Mutating a nanobody against a Rop-like protein

The target was a Rop-like protein from Pseudomonadota, possibly one domain of it: MTDEELKKLEKEVKKAKRLAGEAAMELHDLIEDRLPDAYGELMAVAQNTYEACKVWDEANQKFLAASAATA

The starting binder was a 118-residue nanobody: EVQLVESGGGVVQPGRSLRLSCAASGFRISSSVMHWVRQAPGKGLEWIGNIEEGGTTNYNPSLKSLVTISRDDSTNTLYLQMNSLRAEDTAIYYCARQGYFDDDLAYWGKGTLVTVSS

Co-folded model of the target and the binder:
Amino acid sequence: MTDEELKKLEKEVKKAKRLAGEAAMELHDLIEDRLPDAYGELMAVAQNTYEACKVWDEANQKFLAASAATA
Amino acid sequence: EVQLVESGGGVVQPGRSLRLSCAASGFRISSSVMHWVRQAPGKGLEWIGNIEEGGTTNYNPSLKSLVTISRDDSTNTLYLQMNSLRAEDTAIYYCARQGYFDDDLAYWGKGTLVTVSS
């Protein structure tokens, strides 16, 4: 794996982490401002946050594996 | 939808004071860490300070004596009070909401221009 390819994987991890954070902020705002009335949205918002965190975890695993291979 | 709208900028004379506002919608500012950041012409971003969820304020040491950050939870508005303005305070002033999983600022306003000039 080239240094450029490794750097691209790292950028993908950072992007996925940022997007997961944005999903988490939406879940937080639902809890703080809109429950109990909006409880019907809770499962969808939580699932979106879960999926965004999972995308981050997958990107992070690829980056860590690539980093170990080049060490 | 999260929105941040700064206002209160304009042309002011040196030595005067100015209060900037940041109207927030789509979330409660009391539940987030909110920041003020400025960018002078041709320069990089300069962190001014923040206010934490519990109301604790933190300031850039170089600006600490000149600025005060406050918020009004009933109007969901963030404020920046600036005193003894100088020409070097000419900048675009932004409010921003801190992200959850990193130190990056996730949401930014469009900014308000402050020009300090005779």

The site lay on a helical surface, mainly between target Lys17 and Arg34. Numbering is sequential along each chain and follows no antibody scheme. All structures and mutation effects were inferred by computation, not measured. The starting nanobody could not be placed reliably on the target. Each variant was made from, and compared with, the best design so far, called the working design.

Mutating Phe27 to Tyr, in the binder's CDR1 loop, raised predicted binding. The nanobody now had a credible placement, with Tyr27 grazing target Asp29 and Asp33, although such light contact hardly explains the gain. Tyr27 entered the working design.

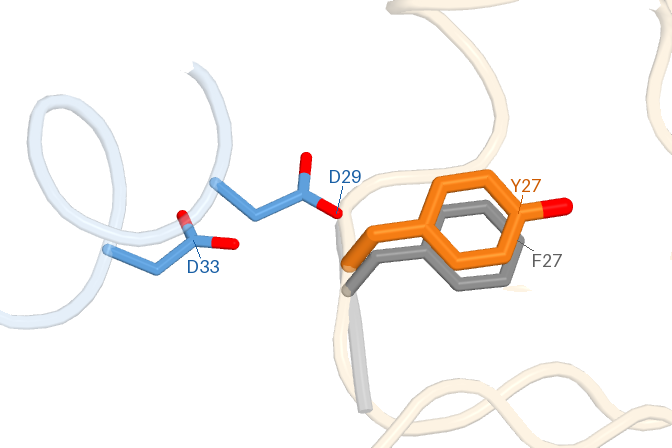
Binder Phe27 to Tyr beside target Asp29 and Asp33, with the old side chain gray, the new one orange and target residues blue. These views use one predicted model apiece and draw its polar contacts as dashes; some don't hold up in repeat predictions, and the text doesn't count them.

Phe101 to Asp, applied to the binder's CDR3 loop, yielded a far looser binder in the prediction. The ring had rested against target Lys17, Ala20, Gly21 and Ala24, and without it no dependable placement emerged. A short, charged side chain probably suited this largely nonpolar patch poorly.

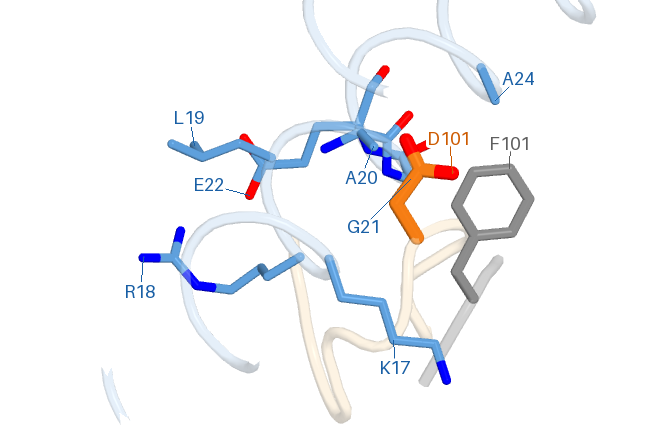
Phe101 to Asp, laid onto the earlier design's pose, near target Lys17, Ala20, Gly21 and Ala24.

Asp102 to Thr, in CDR3, was predicted to improve binding greatly. Aspartate had only brushed target Arg18, whereas threonine settled against both Lys17 and Arg18. Binder Asp104 also gained packing and a salt bridge with that arginine, suggesting that the loop sat better as a whole. Thr102 was carried forward.

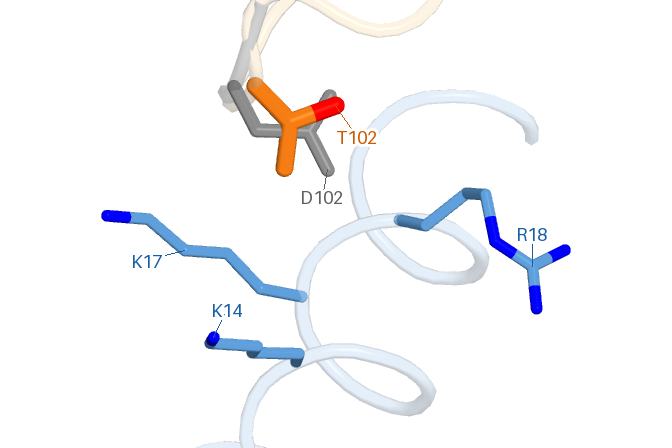
Asp102 to Thr, with target Lys14, Lys17 and Arg18.

The Phe101 to Val variant was expected to bind much more weakly than the working design. The ring's fit against target Lys17, Ala20, Gly21 and Ala24 gave way to an uncertain placement. Valine is also hydrophobic, so size or flatness apparently mattered too.

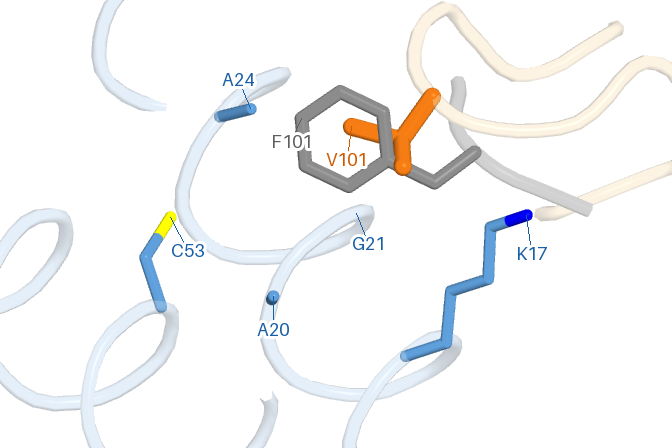
Phe101 to Val, with target Lys17, Ala20, Gly21, Ala24 and Cys53.

With Thr102 to Ile installed, the nanobody was modelled as a far inferior binder. Threonine had leaned on target Lys17 and Arg18, but this variant could not be positioned reliably. Both side chains branch near the backbone, so isoleucine's extra bulk or missing hydroxyl may have been responsible.

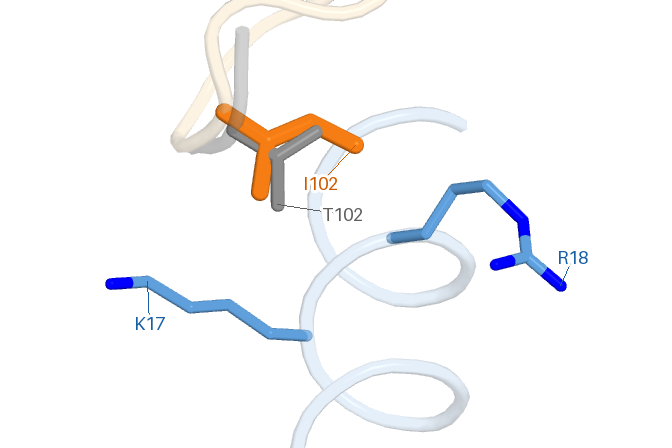
Thr102 to Ile, with target Lys17 and Arg18.

Predicted affinity for Tyr100 to Val, in CDR3, was severely compromised. Tyrosine had covered target Gly21, Ala24, Met25 and His28 and hydrogen-bonded to the histidine, while the shorter valine reached only Gly21 and Met25. Binder Asp104 lost its hold on target Arg18, and a new salt bridge from binder Arg28 to target Asp33 did not compensate.

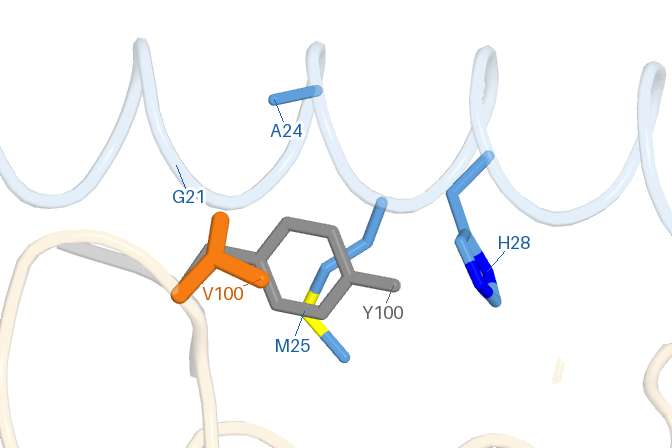
Tyr100 to Val, with target Gly21, Ala24, Met25 and His28.

Mutating Phe101 to Gln sharply lowered computed binding. Where phenylalanine had covered the patch around target Ala20 and Gly21, glutamine gave no trustworthy arrangement. It has more reach than valine, but a flexible, polar chain was evidently no substitute for the ring.

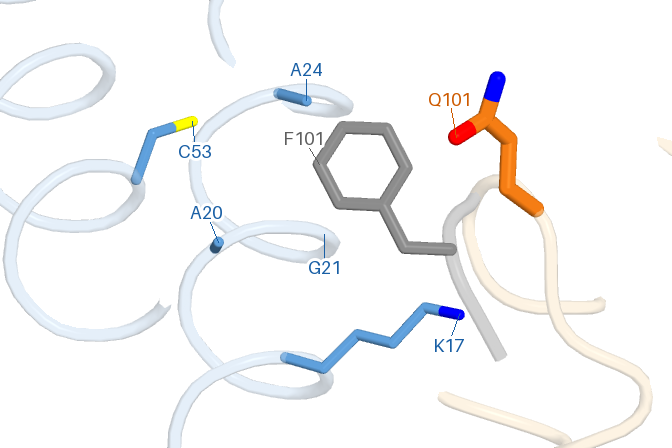
Phe101 to Gln, with target Lys17, Ala20, Gly21, Ala24 and Cys53.

Arg97 to Leu, at the base of CDR3, yielded a much looser predicted complex. Leucine preserved arginine's packing against target Met25 but could not form its salt bridge with Asp29. Binder Tyr27 gained contact with target Met25, while binder Thr102 and Asp104 lost their grip on target Lys17 and Arg18, respectively. The bridge to Asp29 may therefore have helped position the entire loop.

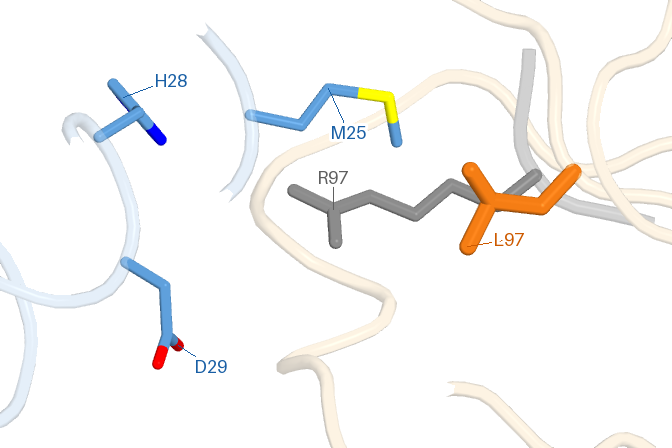
Arg97 to Leu, with target Met25, His28 and Asp29.

Tyr100 to His was predicted to impair binding severely. Tyrosine had stretched from target Gly21 to its hydrogen-bond partner His28, whereas histidine left the nanobody's position unresolved. Although aromatic and able to hydrogen-bond, it was perhaps too short or too polar.

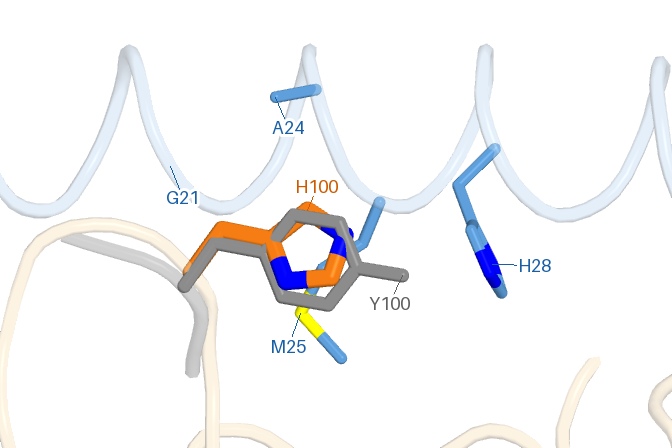
Tyr100 to His, with target Gly21, Ala24, Met25 and His28.

The Tyr100 to Ile variant was expected to show far weaker binding than the working design. Isoleucine kept target Ala24 and Met25 but gave up Gly21 and His28, hydrogen bond included. As with valine, binder Arg28 paired with target Asp33 while binder Asp104 released target Arg18, hinting at a shifted fit.

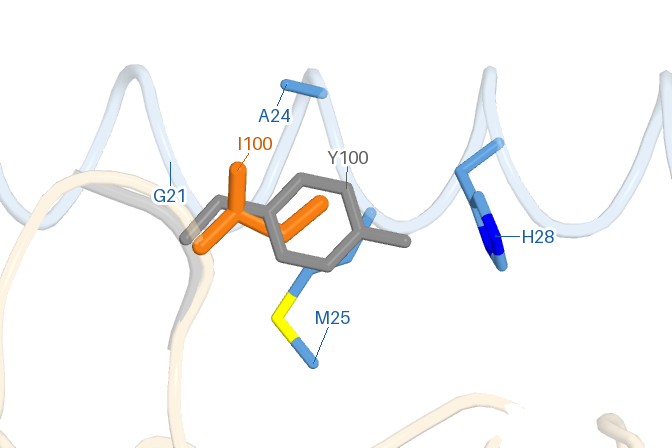
Tyr100 to Ile, with target Gly21, Ala24, Met25 and His28.

With Gly99 to Asn installed in CDR3, the nanobody was predicted to be a far superior binder. Glycine had only skimmed target Met25. Asparagine hydrogen-bonded to the backbone of target Arg18 and nestled against Gly21, whose lack of a side chain probably let the amide approach the helix. Asn99 joined the working design.

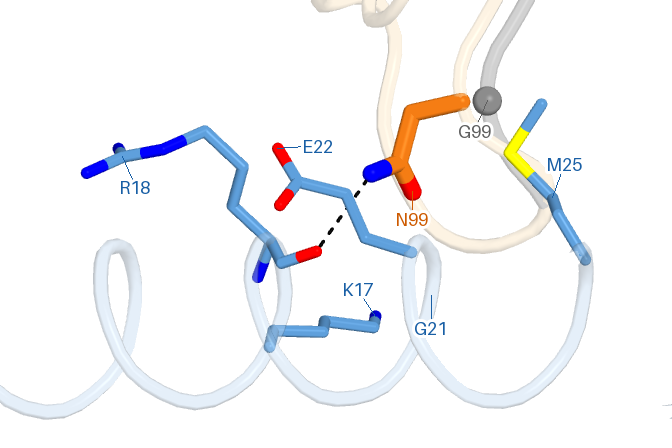
Gly99 to Asn, with target Arg18, Gly21 and Met25.

Computed affinity for Tyr27 to Lys was heavily compromised. In place of tyrosine's faint contacts with target Asp29 and Asp33, lysine made packing and a salt bridge with Asp29, plus a backbone hydrogen bond to Asp33. These seemingly favorable contacts do not explain the loss.

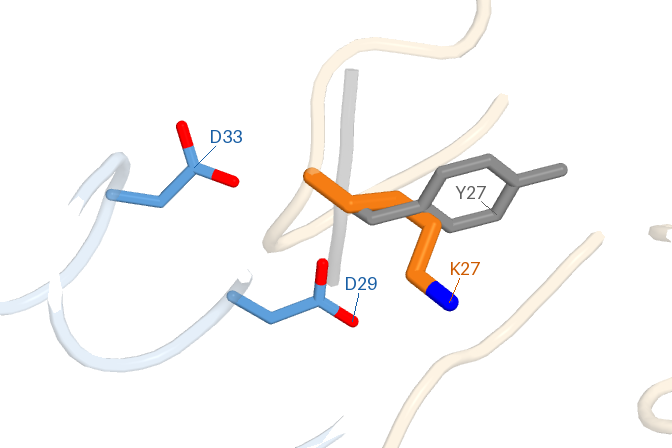
Tyr27 to Lys, with target Asp29 and Asp33.

Mutating Asn99 to Ser greatly lowered predicted binding. The hydrogen bond to the target's Arg18 backbone disappeared, leaving only glancing contact with Arg18, Gly21, Glu22 and Met25. Serine is polar too, but was probably too short to do asparagine's job.

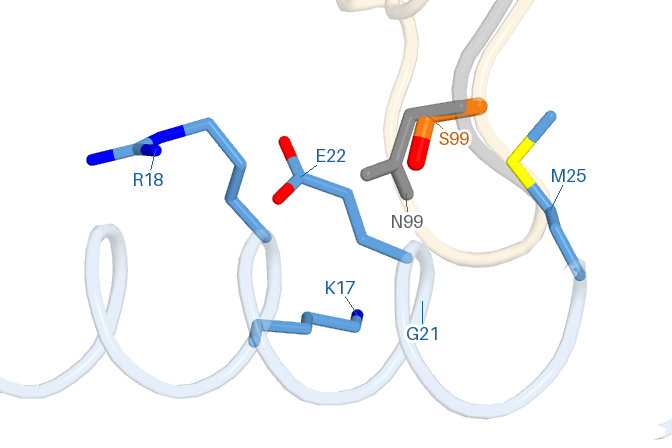
Asn99 to Ser, with target Arg18, Gly21, Glu22 and Met25.

Phe101 to Glu, applied to the working design, yielded a far looser modelled binder. The ring's packing along target Lys17, Ala20, Gly21 and Ala24 was replaced by no convincing placement. As with aspartate, the nearby lysine's charge apparently could not make this patch hospitable to an acid.

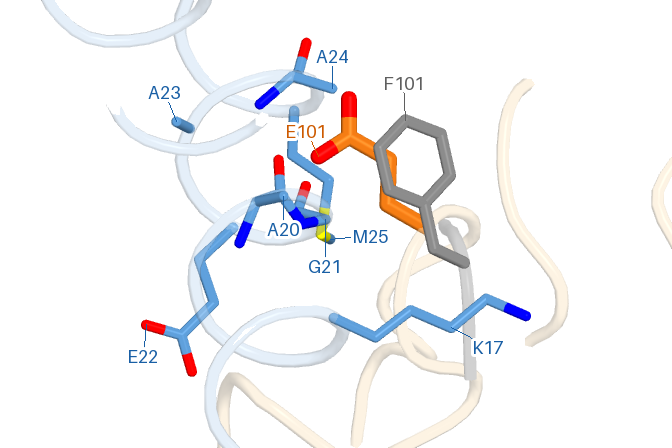
Phe101 to Glu, laid onto the earlier design's pose, near target Lys17, Ala20, Gly21 and Ala24.

Tyr100 to Asn was predicted to impair binding greatly. Tyrosine had lain against target Ala24, Met25 and His28, while asparagine met Gly21 and Met25 and made no hydrogen bond to His28. Like the earlier replacements here, it probably lacked the necessary reach.

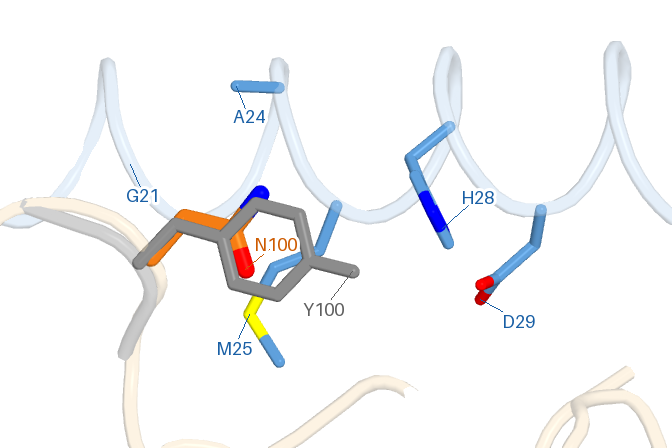
Tyr100 to Asn, with target Gly21, Ala24, Met25 and His28.

The Tyr107 to Phe variant, altered at the end of CDR3, was expected to bind about on par with the working design. Either ring rested on target Met25, suggesting that the hydroxyl contributed little. The working design kept Tyr107.

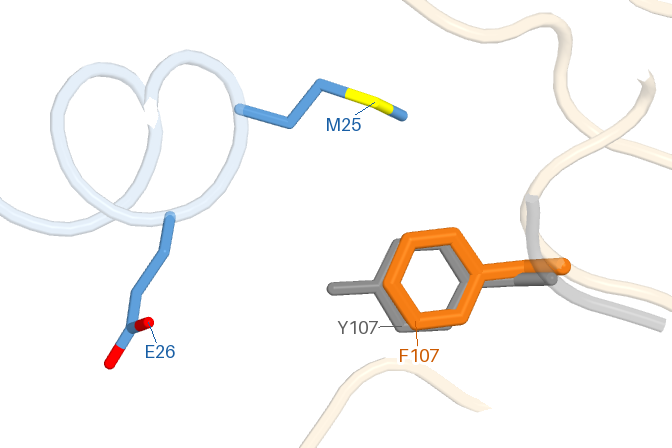
Tyr107 to Phe, with target Met25 and Glu26.

With Asn99 to His installed, the nanobody was modelled as a much poorer binder. Histidine retained the hydrogen bond to the target's Arg18 backbone and the contact with Gly21, and added packing on Arg18. However, binder Thr102 and Asp104 lost their own packing on that arginine, so the larger ring may have crowded out its neighbors.

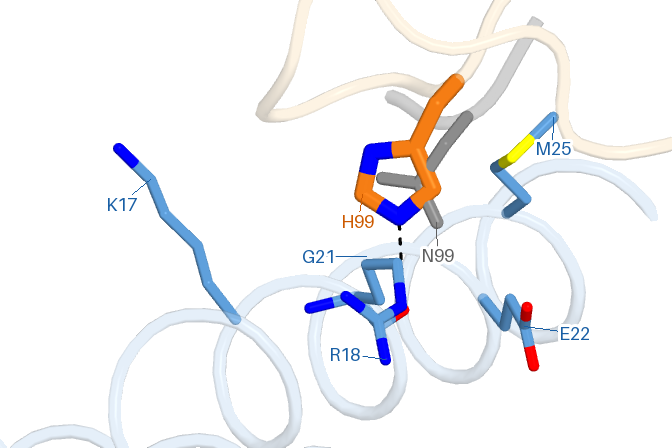
Asn99 to His, with target Lys17, Arg18 and Gly21.

Predicted affinity for Gln98 to Glu, in CDR3, was essentially unaltered. Both residues made only marginal contact with target Met25, so the new charge probably had little to act on. Gln98 stayed.

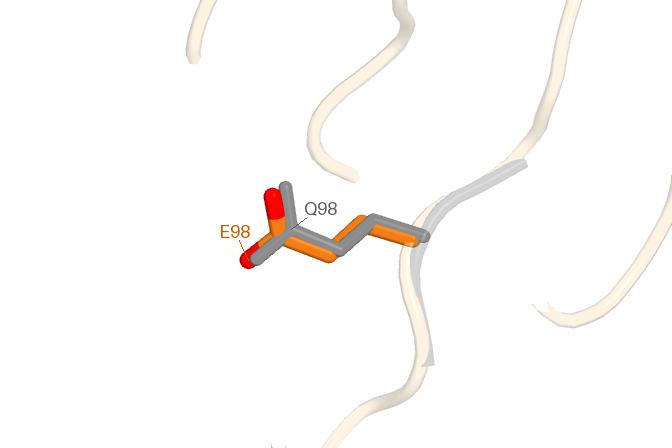
Gln98 to Glu, with no target residue close enough to be drawn.

The best design combined Phe27 to Tyr, Gly99 to Asn and Asp102 to Thr, giving a confidently modelled interface and far better predicted binding than the start: EVQLVESGGGVVQPGRSLRLSCAASGYRISSSVMHWVRQAPGKGLEWIGNIEEGGTTNYNPSLKSLVTISRDDSTNTLYLQMNSLRAEDTAIYYCARQNYFTDDLAYWGKGTLVTVSS

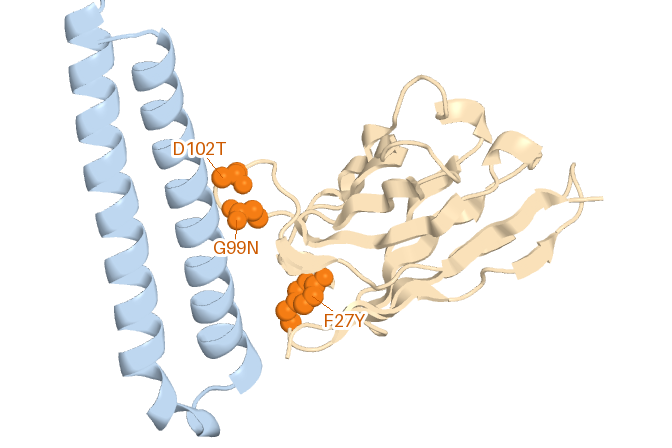
The final complex, with the target pale blue, the binder pale orange and side chains that differ from the start as orange spheres.

Against this target, the predictions favored an interface carried by CDR3, with aromatic rings at its center. Binder Phe101 covered the patch around target Ala20 and Gly21, while binder Tyr100 crossed target Met25 to hydrogen-bond with His28. Around target Arg18, they favored modestly sized polar binder residues: Asn99 to reach the helix backbone and Thr102 to pack, with Asp104 also touching the arginine. Binder Arg97 supplied a positive charge for target Asp29 and, with binder Ala106 and either Tyr or Phe at 107, lay against target Met25. In CDR1, tyrosine was preferred at 27 for reasons the contacts left unclear.

The predictions argued against smaller or acidic replacements for the central rings, leucine in place of Arg97, bulkier residues at 99 or 102, a shorter one at 99, and lysine at 27, however attractive its salt bridge looked.